Side-chain changes in a nanobody against a DUF2147 domain-containing protein

The target is a DUF2147 domain-containing protein from Pseudomonadota, possibly a single domain of it: MKLSMKTKAIVLAGLTTLSMSVMAAEPIIGTWQTYEDGQAKAQVRISQSGNTFTGVLVHGNTEKAKKYEGKTVLVGFKSVGNNAYEGKAKDPRWGFGLPATINVNGSHLSIKVPVKGSQTWSRIK

The starting binder is a 115-residue nanobody: QLQLVESGGGLVQAGGSMRLSCAASRNIIAYDMGWHRQAPGKQRELVAKIFDGYTKYADSVKGRFTISRDNTKNTVYLQMNSLKVEDTAVYYCAATRFLSTKYYWGQGTQVTVSS

Folding the sequences together gives this model.
């Protein structure tokens, strides 16, 4: 027994819309603009691998920042609920990371490294 | 604005010791601190750096030089032992913040090692 291809194509189009809810599951995912002294410094792409999130510097807005393109700057972040995440922020000049917290609020990301300070990043995508 | 002032340089015989100091104009607990040097006709190079308890050294000074910091005095030190003529340079104190591309530099102190 064969069903109409037109009828099943409409159902499949409806299933395509269900994939949109998966994209909203983790607000930390995306590309984020960082700043130094009020000026654009670098862009960090945050993606998921298993249960953790990793941030890679994908674009440097300045010549100094461009030298670190491709470097991992956020390591091992995990959700702790309420759009909050815990992991390590890594300065590529040292080769190790420090404990850090991230809070996402809409199009803004706040990252805090105890003693070292905090920054607010803006969503690009 | 962070200001850095080096002291303790001078003339020393090969095999001798010298301690450099770097006084900061404000609290340095949040800063990565370091020593660089520039010999005549050469580019400035990293000698040693300290971040929290972590240290790194240039291979040419490893085992002879020790960097340390006293956050209560806003001061960073470079203890230089077993000095060699090739250690002759202007030594600069440097500071940067975690995940920052901005560096603060002192004006330098001359170290001259005579044979």

Numbering is sequential along each chain, not by an antibody scheme, and residues belong to the binder unless marked as the target's. At the site, CDR1 and CDR2 meet a largely hydrophobic patch formed by target W94, F96, L98, V115 and K116. CDR3 runs along target A89 to R93 and reaches the charged target residues E36, D37 and K64.

All structures and binding effects here are computed, and only experiments could confirm them. Each variant is built on and compared with the baseline, the best design so far.

1. Problem: D32 packs against and hydrogen-bonds to target W94, close to the like charge of target D91. Might the D32->V variant be expected to bind more poorly? Solution: Yes, poorer binding is expected, and the start remains the baseline. No reliable pose emerges, but the hydrogen bond may be worth more than relief from charge repulsion.

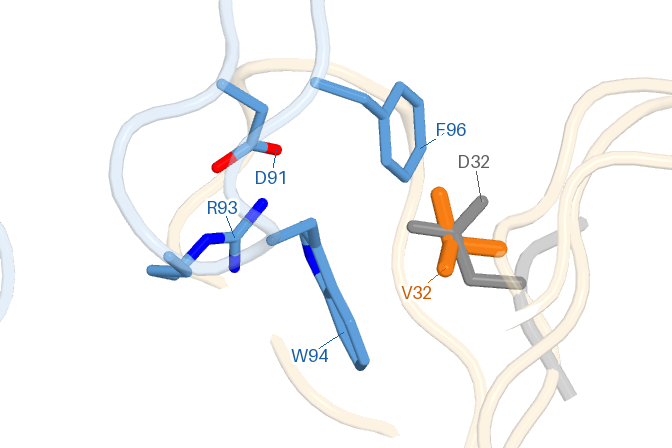
D32->V, with the old side chain gray, the new one orange, and target D91, R93, W94 and F96 blue. Only one of the repeated predictions is pictured each time, with dashes for its possible hydrogen bonds; the text goes by what most predictions agree on, which may be fewer bonds.

2. Problem: F51 in CDR2 rests against target W94, F96, L98 and K116. Can I order F51->M without worrying about losing binding? Solution: Yes, predicted binding improves greatly, and this becomes the baseline. Methionine keeps the same partners, and its flexibility may let the loops settle better. Target K116 gains packing from A30 and a salt bridge with D32, although it loses its hydrogen bond to the I29 backbone.

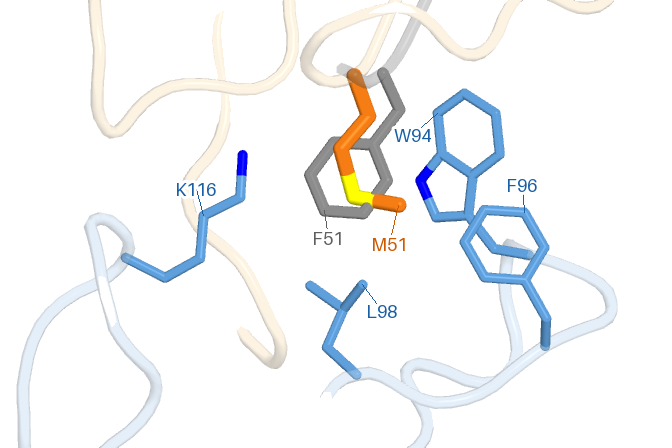
F51->M with target W94, F96, L98 and K116.

3. Problem: A30 packs against target K116, while S100 hydrogen-bonds to target E36 and, through its backbone, to target R93. Consider A30->V/S100->F. Does it raise, lower, or preserve binding? Solution: It lowers predicted binding sharply, so the baseline stays. V30 only grazes target V115 and K116, and F100 trades the serine's bonds for packing on a patch that includes target L57, V73 and W121. Either change could be responsible.

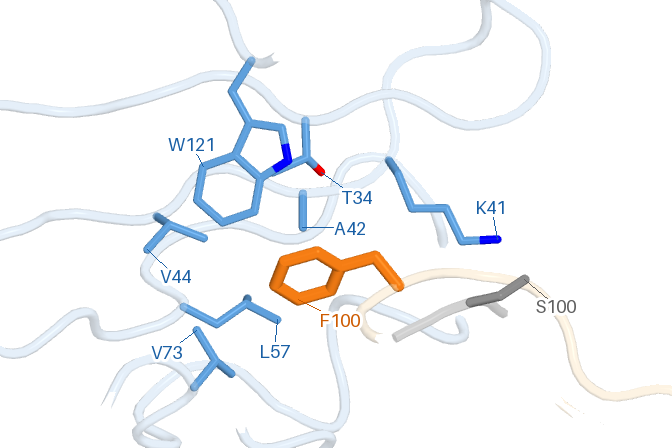
S100->F with target T34, A42, V44, L57, V73 and W121.

4. Problem: In CDR2, D52 forms a salt bridge with target K116, and G53 has no lasting target contact. What's the binding outcome of D52->F/G53->S? Solution: A predicted improvement, and both changes join the baseline. F52 lies against target L98, V115 and K116, while S53 still has no regular partner. Burying nonpolar surface plausibly outweighs the salt bridge, though this variant cannot separate the two changes.

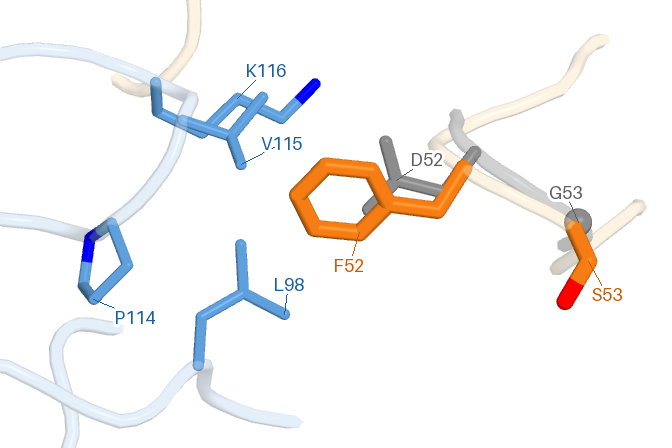
D52->F/G53->S with target L98, P114, V115 and K116.

5. Problem: F52 covers target L98, V115 and K116, and K102 in CDR3 forms a salt bridge with target D37. Does the F52->D/K102->D variant lose affinity? Solution: Yes, much of the predicted affinity is lost, and neither change is kept. The pose is uncertain, but removing the ring and placing an acid near target D37 could both be costly.

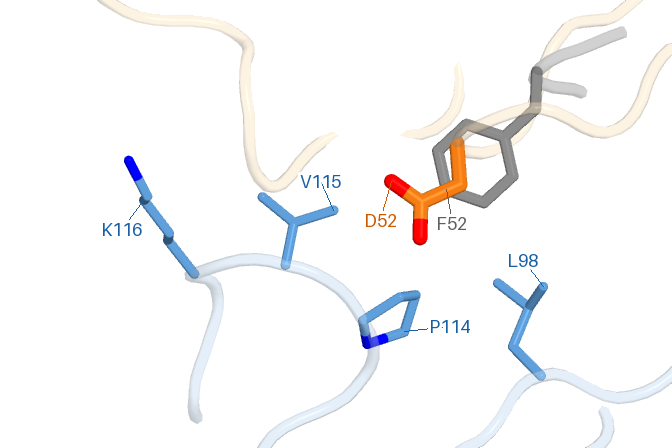
F52->D with target L98, P114, V115 and K116.

6. Problem: L99 touches target D91 and makes backbone hydrogen bonds to target K41 and D91, while S100 bonds to target E36 and R93. Is this binder improved by L99->A/S100->R? Solution: It appears not; computed binding worsens greatly, and the baseline stands. With no dependable pose, it is unclear whether lost bulk at 99 or added bulk and charge at 100 matters more.

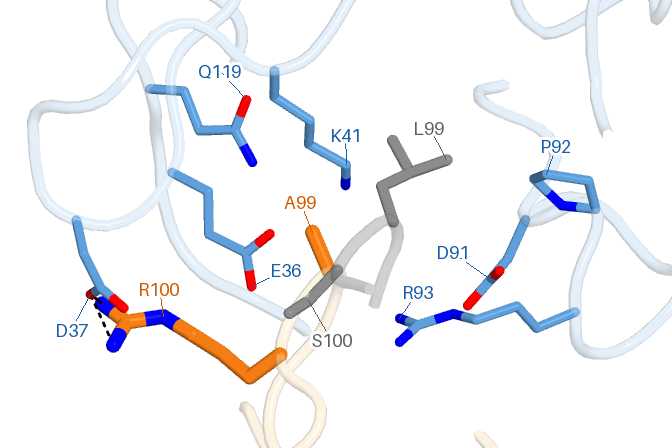
L99->A/S100->R with target E36, K41, D91 and R93.

7. Problem: L99 again starts beside target K41 and D91, and S100 beside target E36 and R93. Might L99->F/S100->R be expected to bind more poorly? Solution: No; predicted binding is similar, and the baseline is unchanged. F99 reaches a pocket lined by target V73, L74, A89, K90, D91 and W121. R100 touches target E36 without hydrogen-bonding to it. Only position 99 differs from the previous variant, so phenylalanine far outperforms alanine here, probably by filling that pocket.

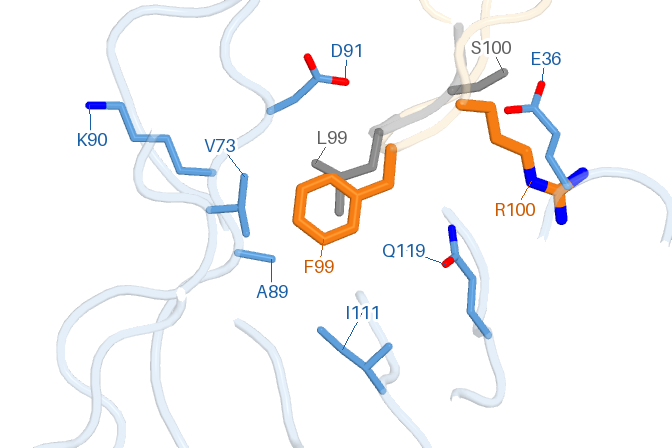
L99->F/S100->R with target E36, V73, A89, K90, D91 and Q119.

8. Problem: Y54 in CDR2 leans on target F96. Can I order Y54->R without worrying about losing binding? Solution: Yes, binding is expected to hold steady, though the baseline keeps tyrosine. Arginine also lies against target F96, suggesting that its long chain and flat guanidinium group can stand in for a ring.

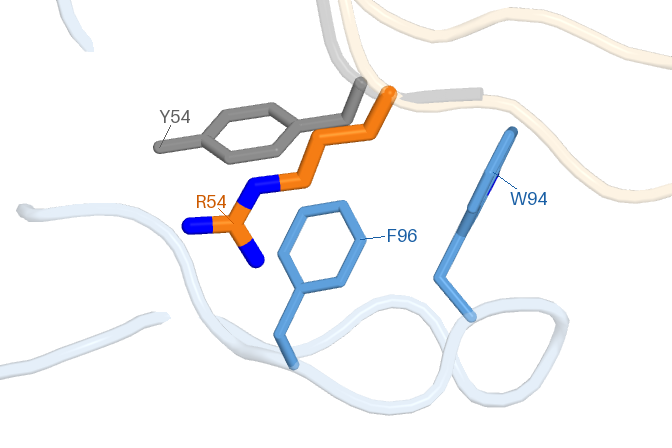
Y54->R with target W94 and F96.

9. Problem: K49 hydrogen-bonds to the backbone of target R93 and packs against target W94, while Y54 contacts target F96. Consider K49->W/Y54->V. Does it raise, lower, or preserve binding? Solution: It lowers modelled binding greatly and is set aside. Both positions keep their packing partners, but the lysine's hydrogen bond disappears, as do the D32 bond to target W94 and the M51 contact with target K116. The damage may spread through these neighbors, with neither change singled out.

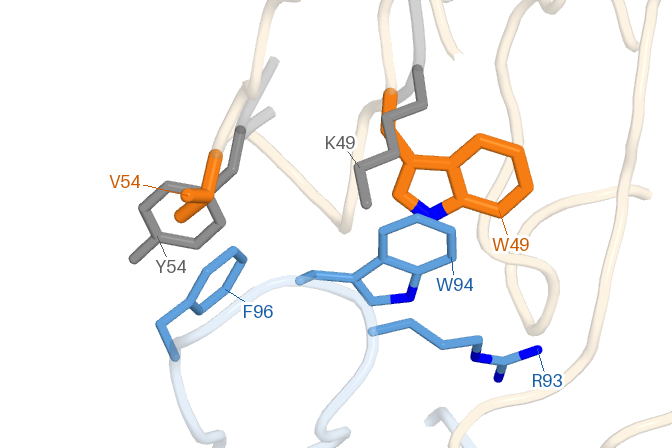
K49->W/Y54->V with target R93, W94 and F96.

10. Problem: A30 in CDR1 sits against target K116. What's the binding outcome of A30->Y? Solution: A large predicted reduction, so alanine stays. Tyrosine contacts target K116 and G117, but I29 leaves target V115 and T101 loses its hydrogen bonds to target E36. A bulky residue here probably shifts the binder enough to disturb distant contacts.

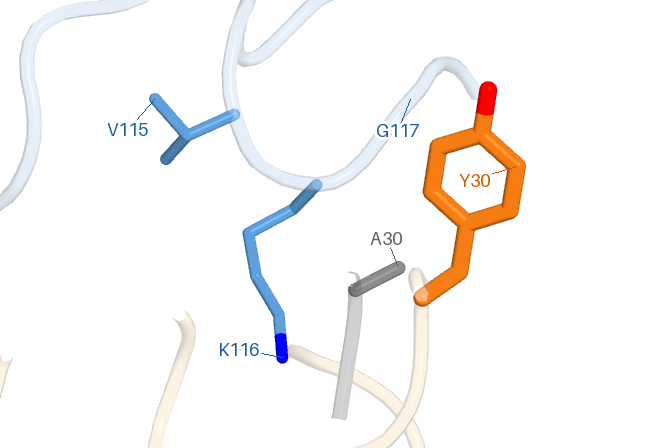
A30->Y with target V115, K116 and G117.

11. Problem: F52 packs against target L98, V115 and K116. Does the F52->A variant lose affinity? Solution: Yes, predicted affinity falls, and F52 is retained. Alanine merely brushes target K116. This single change supports the idea that the ring's packing is useful in itself, beyond removal of the original aspartate.

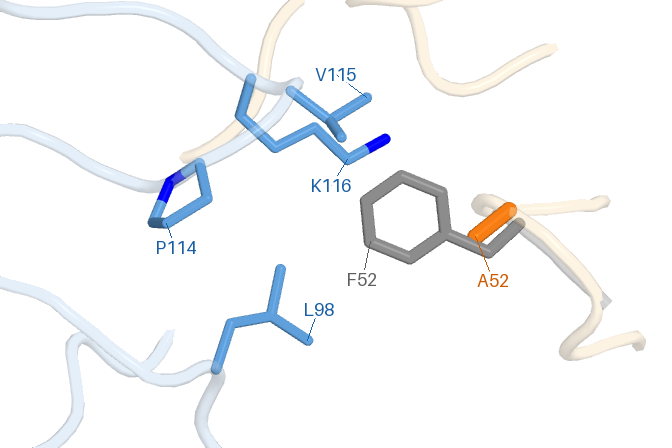
F52->A with target L98, P114, V115 and K116.

12. Problem: S100 in CDR3 hydrogen-bonds to target E36 and R93. Is this binder improved by S100->F alone? Solution: It appears not; computed binding worsens, and serine stays. The ring finds target A42, L57, V73 and P92, but the serine's bonds vanish, R97 loses its backbone bond to target R93, and F98 leaves target A89 and K90. The new packing seems to pull the loop out of place.

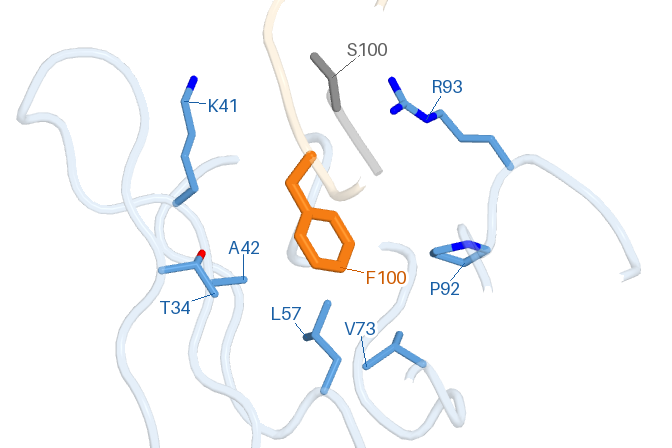
S100->F with target A42, L57, V73, P92 and R93.

13. Problem: M51 touches target W94, F96, L98 and K116. Might the M51->I variant be expected to bind more poorly? Solution: Yes, far poorer binding is expected, so methionine remains. Isoleucine keeps target W94 and K116 but misses target F96 and L98. The position seems to need both reach, which branched isoleucine lacks, and flexibility, which the original phenylalanine lacks.

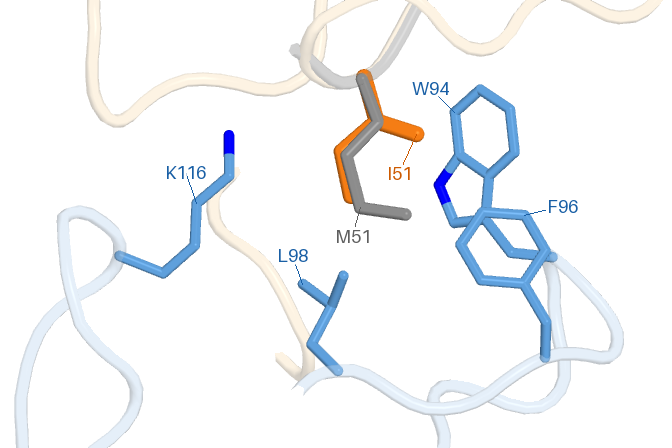
M51->I with target W94, F96, L98 and K116.

14. Problem: R97 in CDR3 hydrogen-bonds through its backbone to target R93 and through its side chain to the backbone of target K116. Can I order R97->F without worrying about losing binding? Solution: No, predicted binding drops steeply, and the baseline holds. The complex cannot be modelled reliably, but phenylalanine has no side-chain donor, so it probably breaks a link across the site.

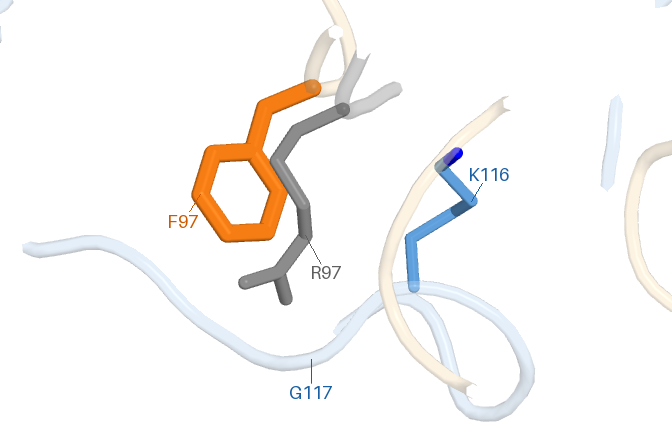
R97->F with target K116 and G117.

15. Problem: L99 packs against target D91, with backbone bonds to target K41 and D91. Consider L99->W. Does it raise, lower, or preserve binding? Solution: It raises predicted binding and becomes the baseline. Tryptophan keeps those bonds and nestles among target V73, L74, A89, K90, D91, I111 and W121, while its ring NH bonds to the backbone of target K90. Filling this pocket apparently outweighs losing the T96 bond to target R93 and the F98 contact with target V113.

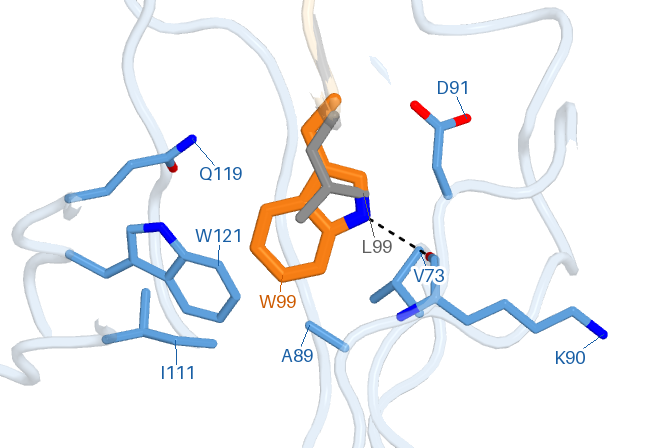
L99->W with target V73, A89, K90, D91, I111 and W121.

16. Problem: K49 contacts target W94 and the backbone of target R93, while F98 lies against target A89, K90, D91, L98 and K116. What's the binding outcome of K49->W/F98->W? Solution: A large computed reduction, and neither change is kept. W98 retains the same partners, but W49 lacks the lysine's hydrogen bond. As in variant 9, D32 loses its bond to target W94 and M51 leaves target K116, which casts suspicion on K49->W without isolating it.

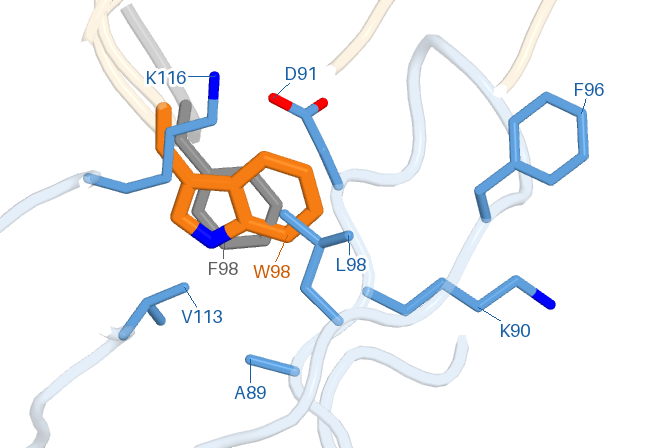
F98->W with target A89, K90, D91, L98 and K116.

17. Problem: K56 in CDR2 only skims target W94. Does the K56->I variant lose affinity? Solution: No, predicted affinity is preserved, and the baseline keeps lysine. Both I56 and D32 now pack against target W94. These added contacts bring no clear benefit, perhaps because position 56 lies at the rim of the interface.

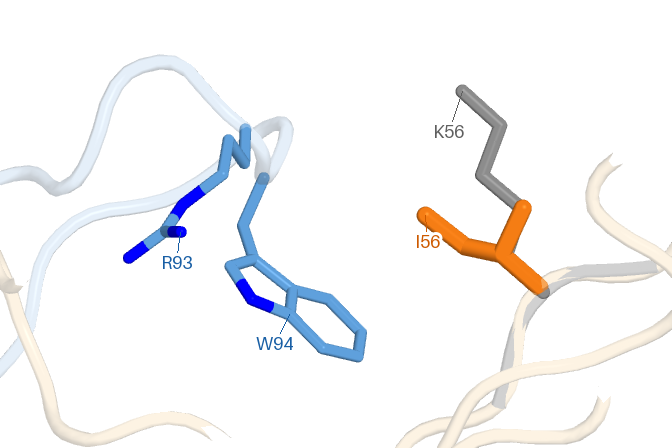
K56->I with target R93 and W94.

The best design is variant 15, which carries F51->M/D52->F/G53->S/L99->W. Its interface is modelled with confidence, and it is predicted to bind far better than the start.

Its sequence is: QLQLVESGGGLVQAGGSMRLSCAASRNIIAYDMGWHRQAPGKQRELVAKIMFSYTKYADSVKGRFTISRDNTKNTVYLQMNSLKVEDTAVYYCAATRFWSTKYYWGQGTQVTVSS

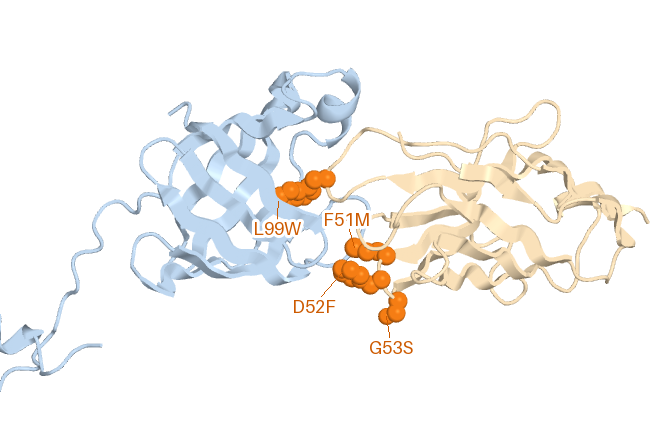
The whole final complex, with the target pale blue, the binder pale orange, and side chains that differ from the start as orange spheres.

What does this target want from a binder? The predictions favor well-fitted hydrophobic side chains in two places. In CDR2, flexible methionine at 51 and an aromatic ring at 52 cover target W94, F96, L98, V115 and K116. In CDR3, next to F98, tryptophan at 99 fills the pocket around target V73, I111 and W121 and bonds to the target backbone.

Around these anchors, the predictions favor keeping the polar contacts: D32 with target W94 and K116, R97 with target R93 and K116, and S100 and T101 with target E36. K49 and K102 also look worth keeping, though that evidence comes only from paired changes. Arginine at 54 and isoleucine at 56 are tolerated without clear gain.

The predictions argue against bulky rings at 30 and 100, valine at 32, isoleucine at 51, a small residue at 52 or 99, and phenylalanine at 97. Extra packing appears to help only when most of the surrounding hydrogen bonds survive.